User: What is the starting design, and how does it sit on its target?

Target, the bacterial addiction module toxin RelE: MRVFKNKWFARWARLEDVTDSALLQTAAEIVAGQVEADLGGCLFKKRLAREGSGKRSGYRVLIGYKKPKAERIVFLYAFAKNVRANISDKEVEALSLVAEAFVAATDAQVSLLLKEGSIVEVQHHE

Starting minibinder: MTREEKMEFEKAAFRRLSLKSKKKMLVVVEMMLDNGGFALDPEDRKFLEELKEFMEKEIEKEEQ

Backbone model:
């Protein structure tokens, strides 16, 4: 299974000190069915613990992934709960379009996205 | 790719979308620009703002 983040998410993760190791752990949990919500259209929402924060705060991440074949996972969007309470139905529909497109992409299309810097592959080790 | 080449690539891809998909992609760009998503550096933000303006105009034209 390959794990990716889009350019926006990569910059978000850097600014919030969310490591590739944390994203790999999060991806493993998602594949095991540990998600906050299945939003439909290959889109999932998951809690991500914030460093120094307990249950009272944290991030929400939006992920494109197709069960049961975990060939690819992509991190698409994130927010801190203290910035916004939730994602709207319109935003779910929009992110679902992106998630479905990524899941259905050919290996050549994924390679093009990597080459142009639209996505970044999450490293398998720290 | 230059910034101009990337912008033209994105515009061409957007033009090929259905009206319904165009509206959804506009929402995605709006989400990326949302102040809750302060992940963008100034250059990326400006790029997305220009792309958003193009998207809005294309949708408006298609709805006429």
């Amino acid at each position: 299974m390959r794990v990716f983040k889009n350019k926006w998410f990569a910059r978000w993760a850097r600014l919030e000190d969310v490591t590739d190791s944390a994203l790999l752990q999060t991806a493993a949990e998602i594949v095991a069915g540990q998600v906050e919500a299945d939003l439909g259209g290959c889109l999932f929402k998951k809690r991500l613990a914030r460093e120094g924060s307990g249950k009272r705060s944290g991030y929400r991440v939006l992920i494109g992934y197709k069960k049961p074949k975990a060939e690819r996972i992509v991190f698409l969007y994130a927010f801190a709960k203290n910035v916004r309470a939730n994602i709207s139905d319109k935003e779910v529909e929009a992110l679902s379009l992106v998630a479905e497109a990524f899941v259905a992409a050919t290996d050549a299309q994924v390679s093009l996205l990597l080459k142009e810097g639209s996505i970044v592959e999450v490293q398998h080790h720290e | 790719m230059t910034r101009e080449e990337k912008m033209e690539f994105e515009k061409a891809a957007f033009r090929r979308l259905s009206l319904k998909s165009k509206k959804k992609m506009l929402v995605v760009v709006e989400m990326m620009l949302d102040n809750g998503g302060f992940a963008l550096d100034p250059e990326d933000r400006k790029f997305l703002e220009e792309l958003k303006e193009f998207m809005e105009k294309e949708i408006e034209k298609e709805e006429q």

Reply: The binder's second helix lays K24, M25, V27, V28 and M31 along the target helix spanning E91 to V98, with M31 also hydrogen bonding through its backbone to target Y77. Binder M32, A39 and L40 gather around target W8, while binder D41 and D44 form salt bridges with target R11, and D44 also with K7. All structures and binding effects here come from computational prediction, not experiment.

User: With that design as the reference, what does K61E do?

Reply: It is predicted to leave binding essentially unchanged. Neither lysine nor glutamate makes a lasting target contact from this spot in the third helix, so the reference stays.

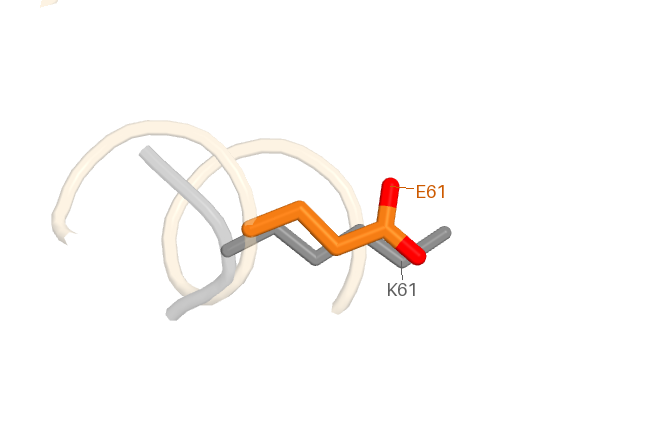
K61E, with the old side chain gray and the new one orange; target residues, blue in these close-ups, are too distant to be drawn. Throughout, dashed lines are the polar contacts of just the one model drawn; only those that persist from model to model count as bonds in the text.

User: What about M32F?

Reply: This replacement is predicted to weaken binding severely and is dropped. Methionine rests against target W8 and hydrogen bonds to it through the backbone. The variant has no reliable pose, but a rigid ring may be too bulky here.

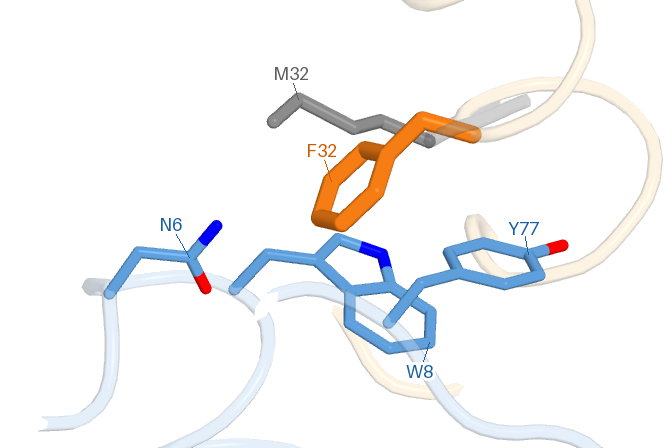
M32F laid onto the earlier pose, near target N6, W8 and Y77.

User: And K24R?

Reply: Predicted binding holds steady, and the reference stands. Lysine lies against target E93, A94 and L97. Arginine loses A94 but hydrogen bonds to the E93 backbone, apparently an even trade between long, positive side chains.

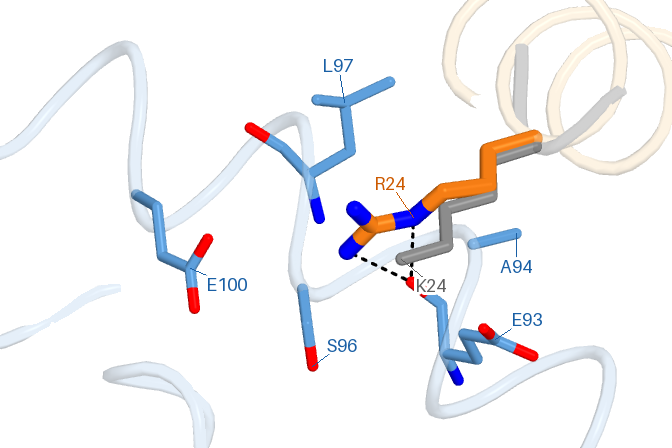
K24R beside target E93, A94 and L97.

User: How does S21A fare?

Reply: No real change in binding is predicted, so serine stays. Both residues only graze target L97, suggesting that the hydroxyl contributes little.

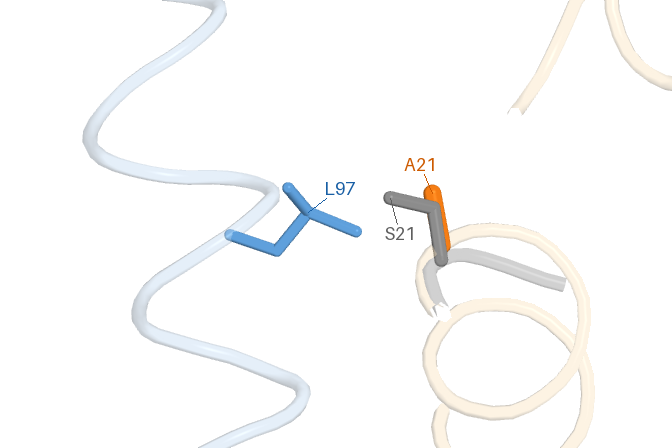
S21A near target L97.

User: The next step is D44G.

Reply: It is predicted to impair binding greatly and is discarded. Aspartate in the third helix pairs with target K7 and R11. Glycine removes that charge and may loosen the helix, though no trustworthy pose emerges to confirm either explanation.

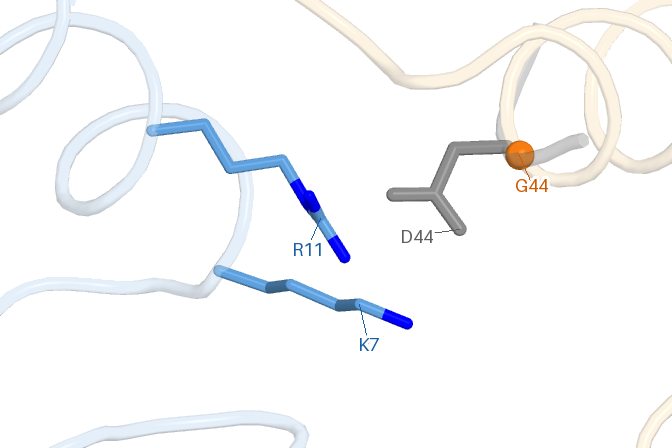
D44G laid onto the earlier pose, by target K7 and R11.

User: What happens with A39E?

Reply: A39E is predicted to improve binding and becomes the reference. Alanine in this loop sits against target W8, R11 and W12, whereas glutamate merely brushes L15. Binder D34 gains a hydrogen bond to target Y77, M32 reaches Y77 and F9 reaches target E116, while some contacts with W8 and E93 fade. The benefit may come from the binder settling differently.

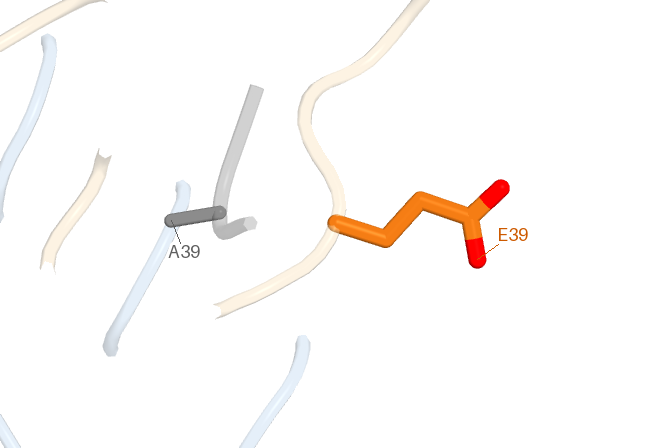
A39E, with the old binder laid onto the new pose and no target residue near enough to draw.

User: And F9L on top of that?

Reply: This is predicted to strengthen binding, so it joins the reference. Phenylalanine in the first helix touches target E116, while leucine has no persistent contact, and binder M32 and D34 lose their contacts with target Y77. These losses do not explain the gain.

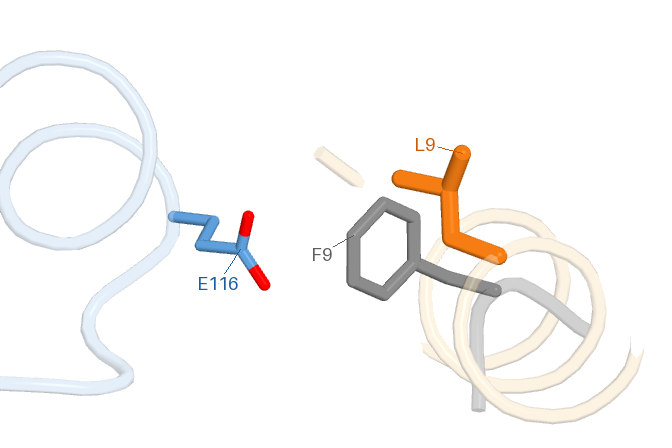
F9L near target E116.

User: What about E10L/G36A/F38Y?

Reply: Together they are predicted to weaken binding sharply, and none is kept. Position 10 has no stable contact either way. Binder G36 skims target Y77 and V83, whereas alanine meets W8. Binder F38 lies against target W8, R11, W12 and L15, but tyrosine meets W12 and E16. Binder M31 also loses its hydrogen bond to target Y77. The loop may be displaced, though no single replacement can be blamed.

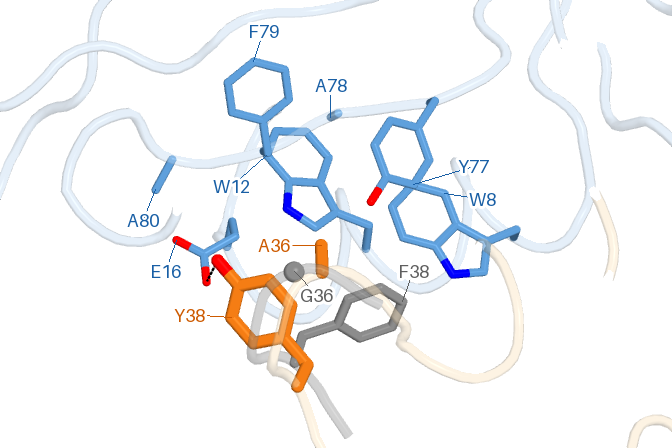
F38Y and G36A among target W8, W12, E16 and Y77.

User: How does K24Y compare?

Reply: It is predicted to impair binding badly, so lysine stays. Tyrosine retains target E93 and A94 but loses L97. Lysine and arginine both reach L97 and bring positive charge near E93, so either feature could matter.

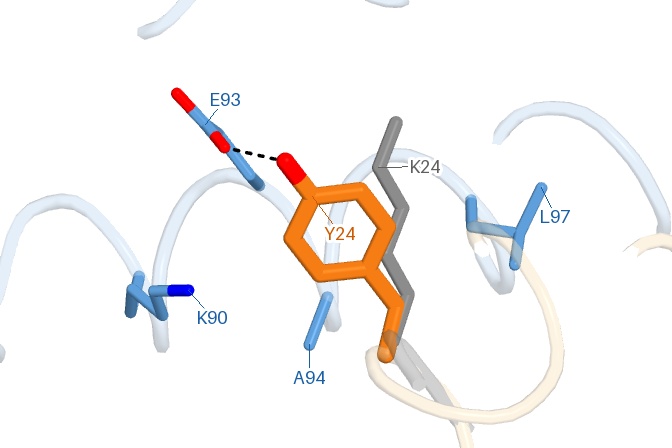
K24Y beside target E93, A94 and L97.

User: What does K6D/S21D/M32N do?

Reply: The combination is predicted to improve binding and becomes the reference. Binder K6 sits near the likewise positive target K7, and aspartate turns that repulsion into a salt bridge. Binder E10 also pairs with K7, although binder R3 now approaches target R11. D21 leans more fully on target L97 than serine does, and N32 keeps the W8 contact without methionine's backbone hydrogen bond. Charge matching is a plausible cause, but this step cannot separate the replacements.

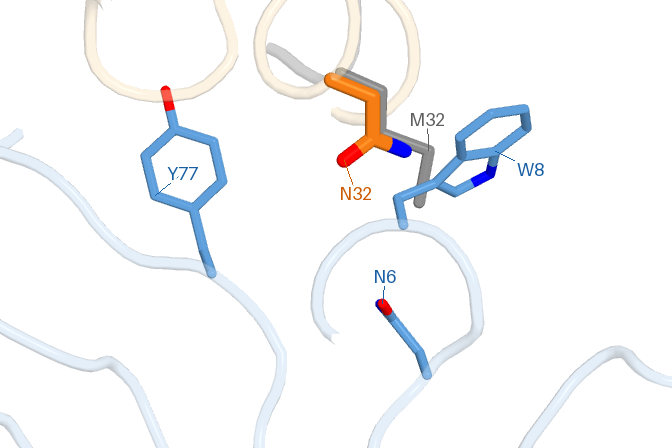
M32N near target N6, W8 and Y77.

User: And V27I?

Reply: Binding is predicted to stay about level, and valine remains. Isoleucine keeps target E91 and A94 while losing K90, so its extra carbon seems to offer nothing.

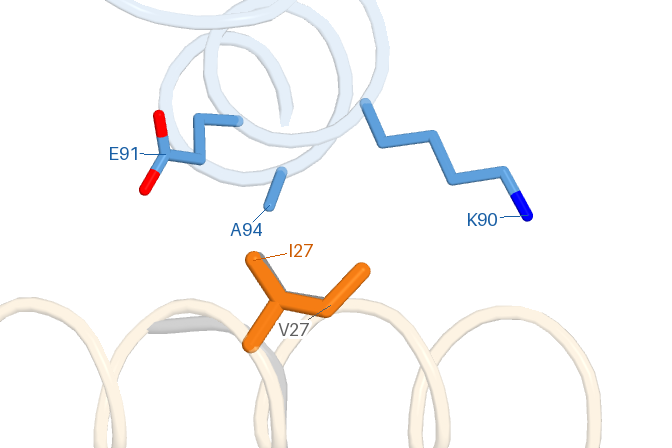
V27I beside target K90, E91 and A94.

User: What about M31K?

Reply: This is predicted to weaken binding drastically and is rejected. Methionine nestles among target Y77, E91 and L95, with its backbone bonded to Y77. Lysine probably puts a charge into a largely nonpolar pocket, but the variant's placement is uncertain.

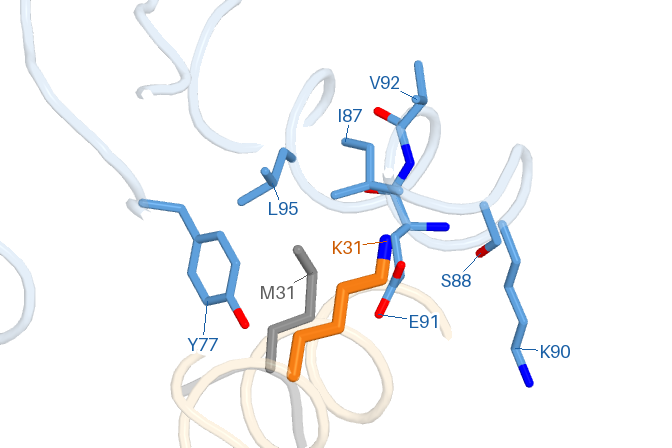
M31K laid onto the earlier pose, among target Y77, E91 and L95.

User: How does F47L do?

Reply: It is predicted to impair binding, so phenylalanine stays. Its ring reaches from the third helix to target W8, a contact the smaller leucine fails to sustain. Losing that aromatic packing is the likely cost.

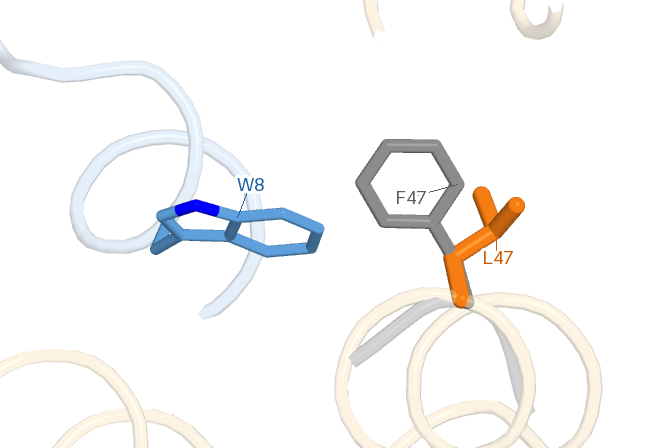
F47L near target W8.

User: The next step is D21E/V27L/D44E.

Reply: The set is predicted to weaken binding and is not carried forward. Position 21 still touches target L97, position 27 still meets K90, E91 and A94, and position 44 keeps W8 and the R11 salt bridge. Binder R3 even moves clear of target R11. The contacts leave the decline unexplained.

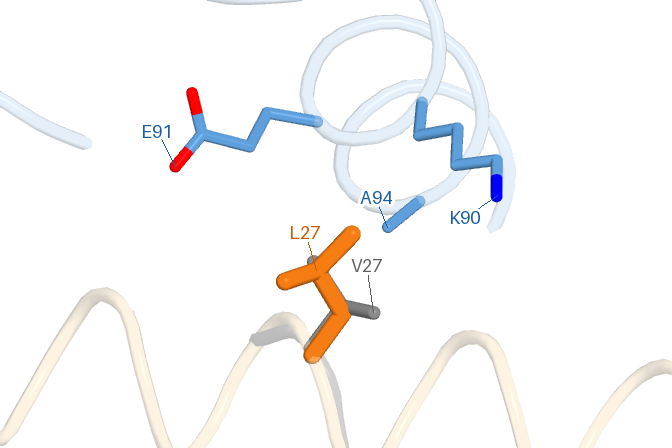
V27L beside target K90, E91 and A94.

User: And D21Q/D44W/L48K?

Reply: These are predicted to impair binding, leaving the reference in place. Glutamine keeps target L97. Tryptophan still covers target W8 and R11 but cannot form aspartate's salt bridge, and lysine gives up leucine's contact with W8. Binder E10 loses target K7 and binder G36 loses its hydrogen bond to Y77. New contacts with target W8, L15 and A78 apparently do not compensate.

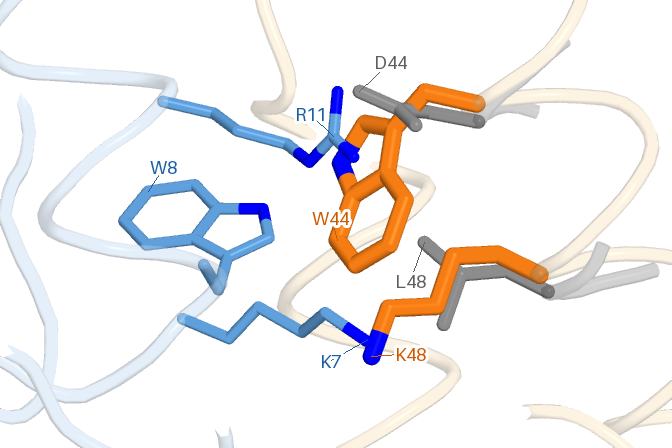
D44W and L48K near target K7, W8 and R11.

User: What does D41P do?

Reply: It is predicted to make little difference to binding and is not adopted. In this reference, the loop's D41 no longer holds a target partner. Proline touches target L15, and binder R3 leaves target R11, with no evident benefit.

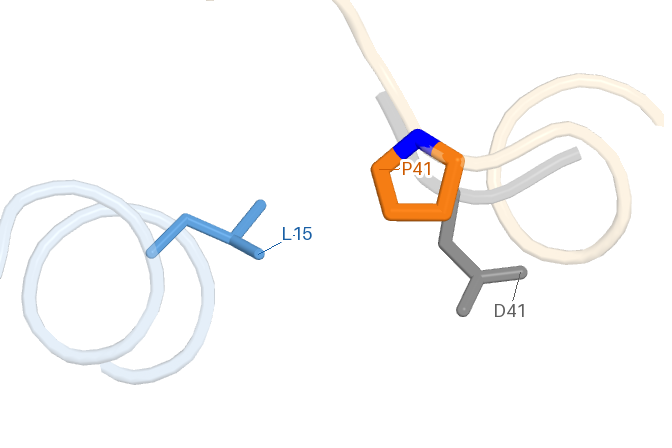
D41P beside target L15.

User: What about M1T/L9Y/E39Q?

Reply: This combination is predicted to weaken binding heavily and is set aside. In the reference, binder M1 and L9 both touch target E116, and binder E39 grazes target L15. Without a dependable pose for the variant, the cause remains open.

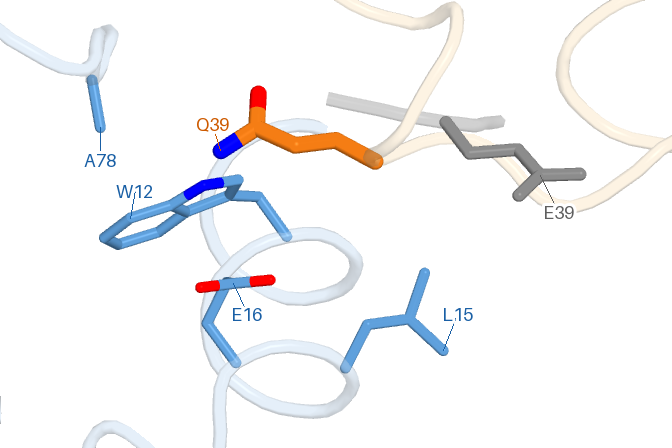
E39Q laid onto the earlier pose, near target W12, L15 and E16.

User: And R3K?

Reply: The predicted effect on binding is negligible, so arginine stays. Lysine avoids arginine's close approach to target R11, suggesting that this repulsion costs little.

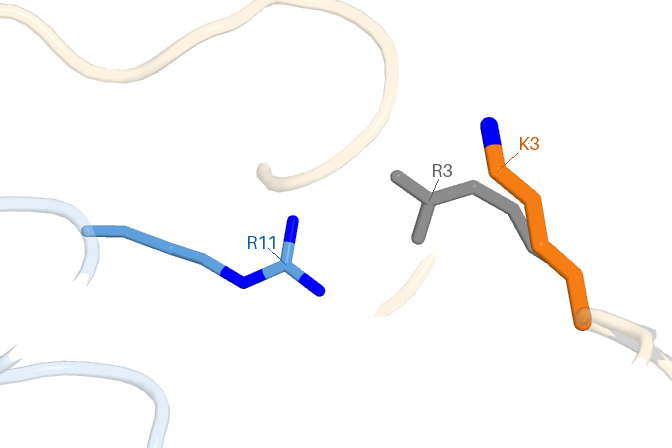
R3K near target R11.

User: Which design comes out best overall?

Reply: The one carrying K6D/F9L/S21D/M32N/A39E, which has a confidently modelled interface and is predicted to bind far better than the start.

Final sequence: MTREEDMELEKAAFRRLSLKDKKKMLVVVEMNLDNGGFELDPEDRKFLEELKEFMEKEIEKEEQ

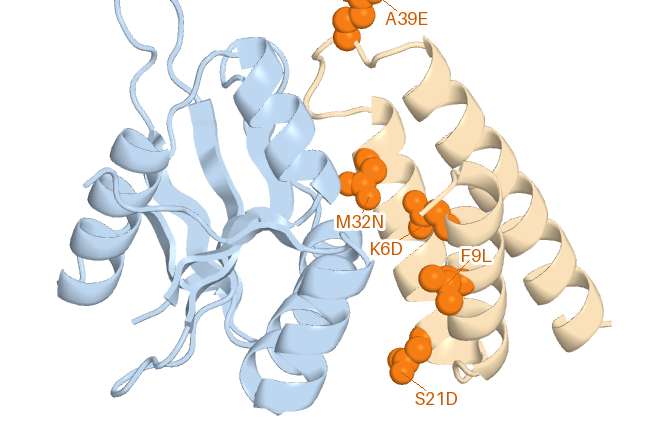
The final complex, with the target pale blue, the binder pale orange and side chains that differ from the start as orange spheres.

User: What does this target want from a binder?

Reply: Along the target helix from K90 to V98, the predictions favor nonpolar side chains at binder positions 25, 27 and 28, methionine at 31, and lysine or arginine at 24. Around target W8, they favor phenylalanine at 47, accompanied in the best design by L48 and a compact N32.

Target K7 and R11 appear to want acidic partners, especially binder D44, with D6 and E10 as plausible support. The predictions also favor leucine at binder position 9 and glutamate at 39, for less clear reasons. In the final model, binder D34 and G36 hydrogen bond to target Y77, D34 pairs with R84, and binder F38 lies among target W12, Y59 and F79, though none of these is tested alone.

The predictions argue against tyrosine at binder position 24, lysine at 31, phenylalanine at 32, glycine at 44 and leucine at 47.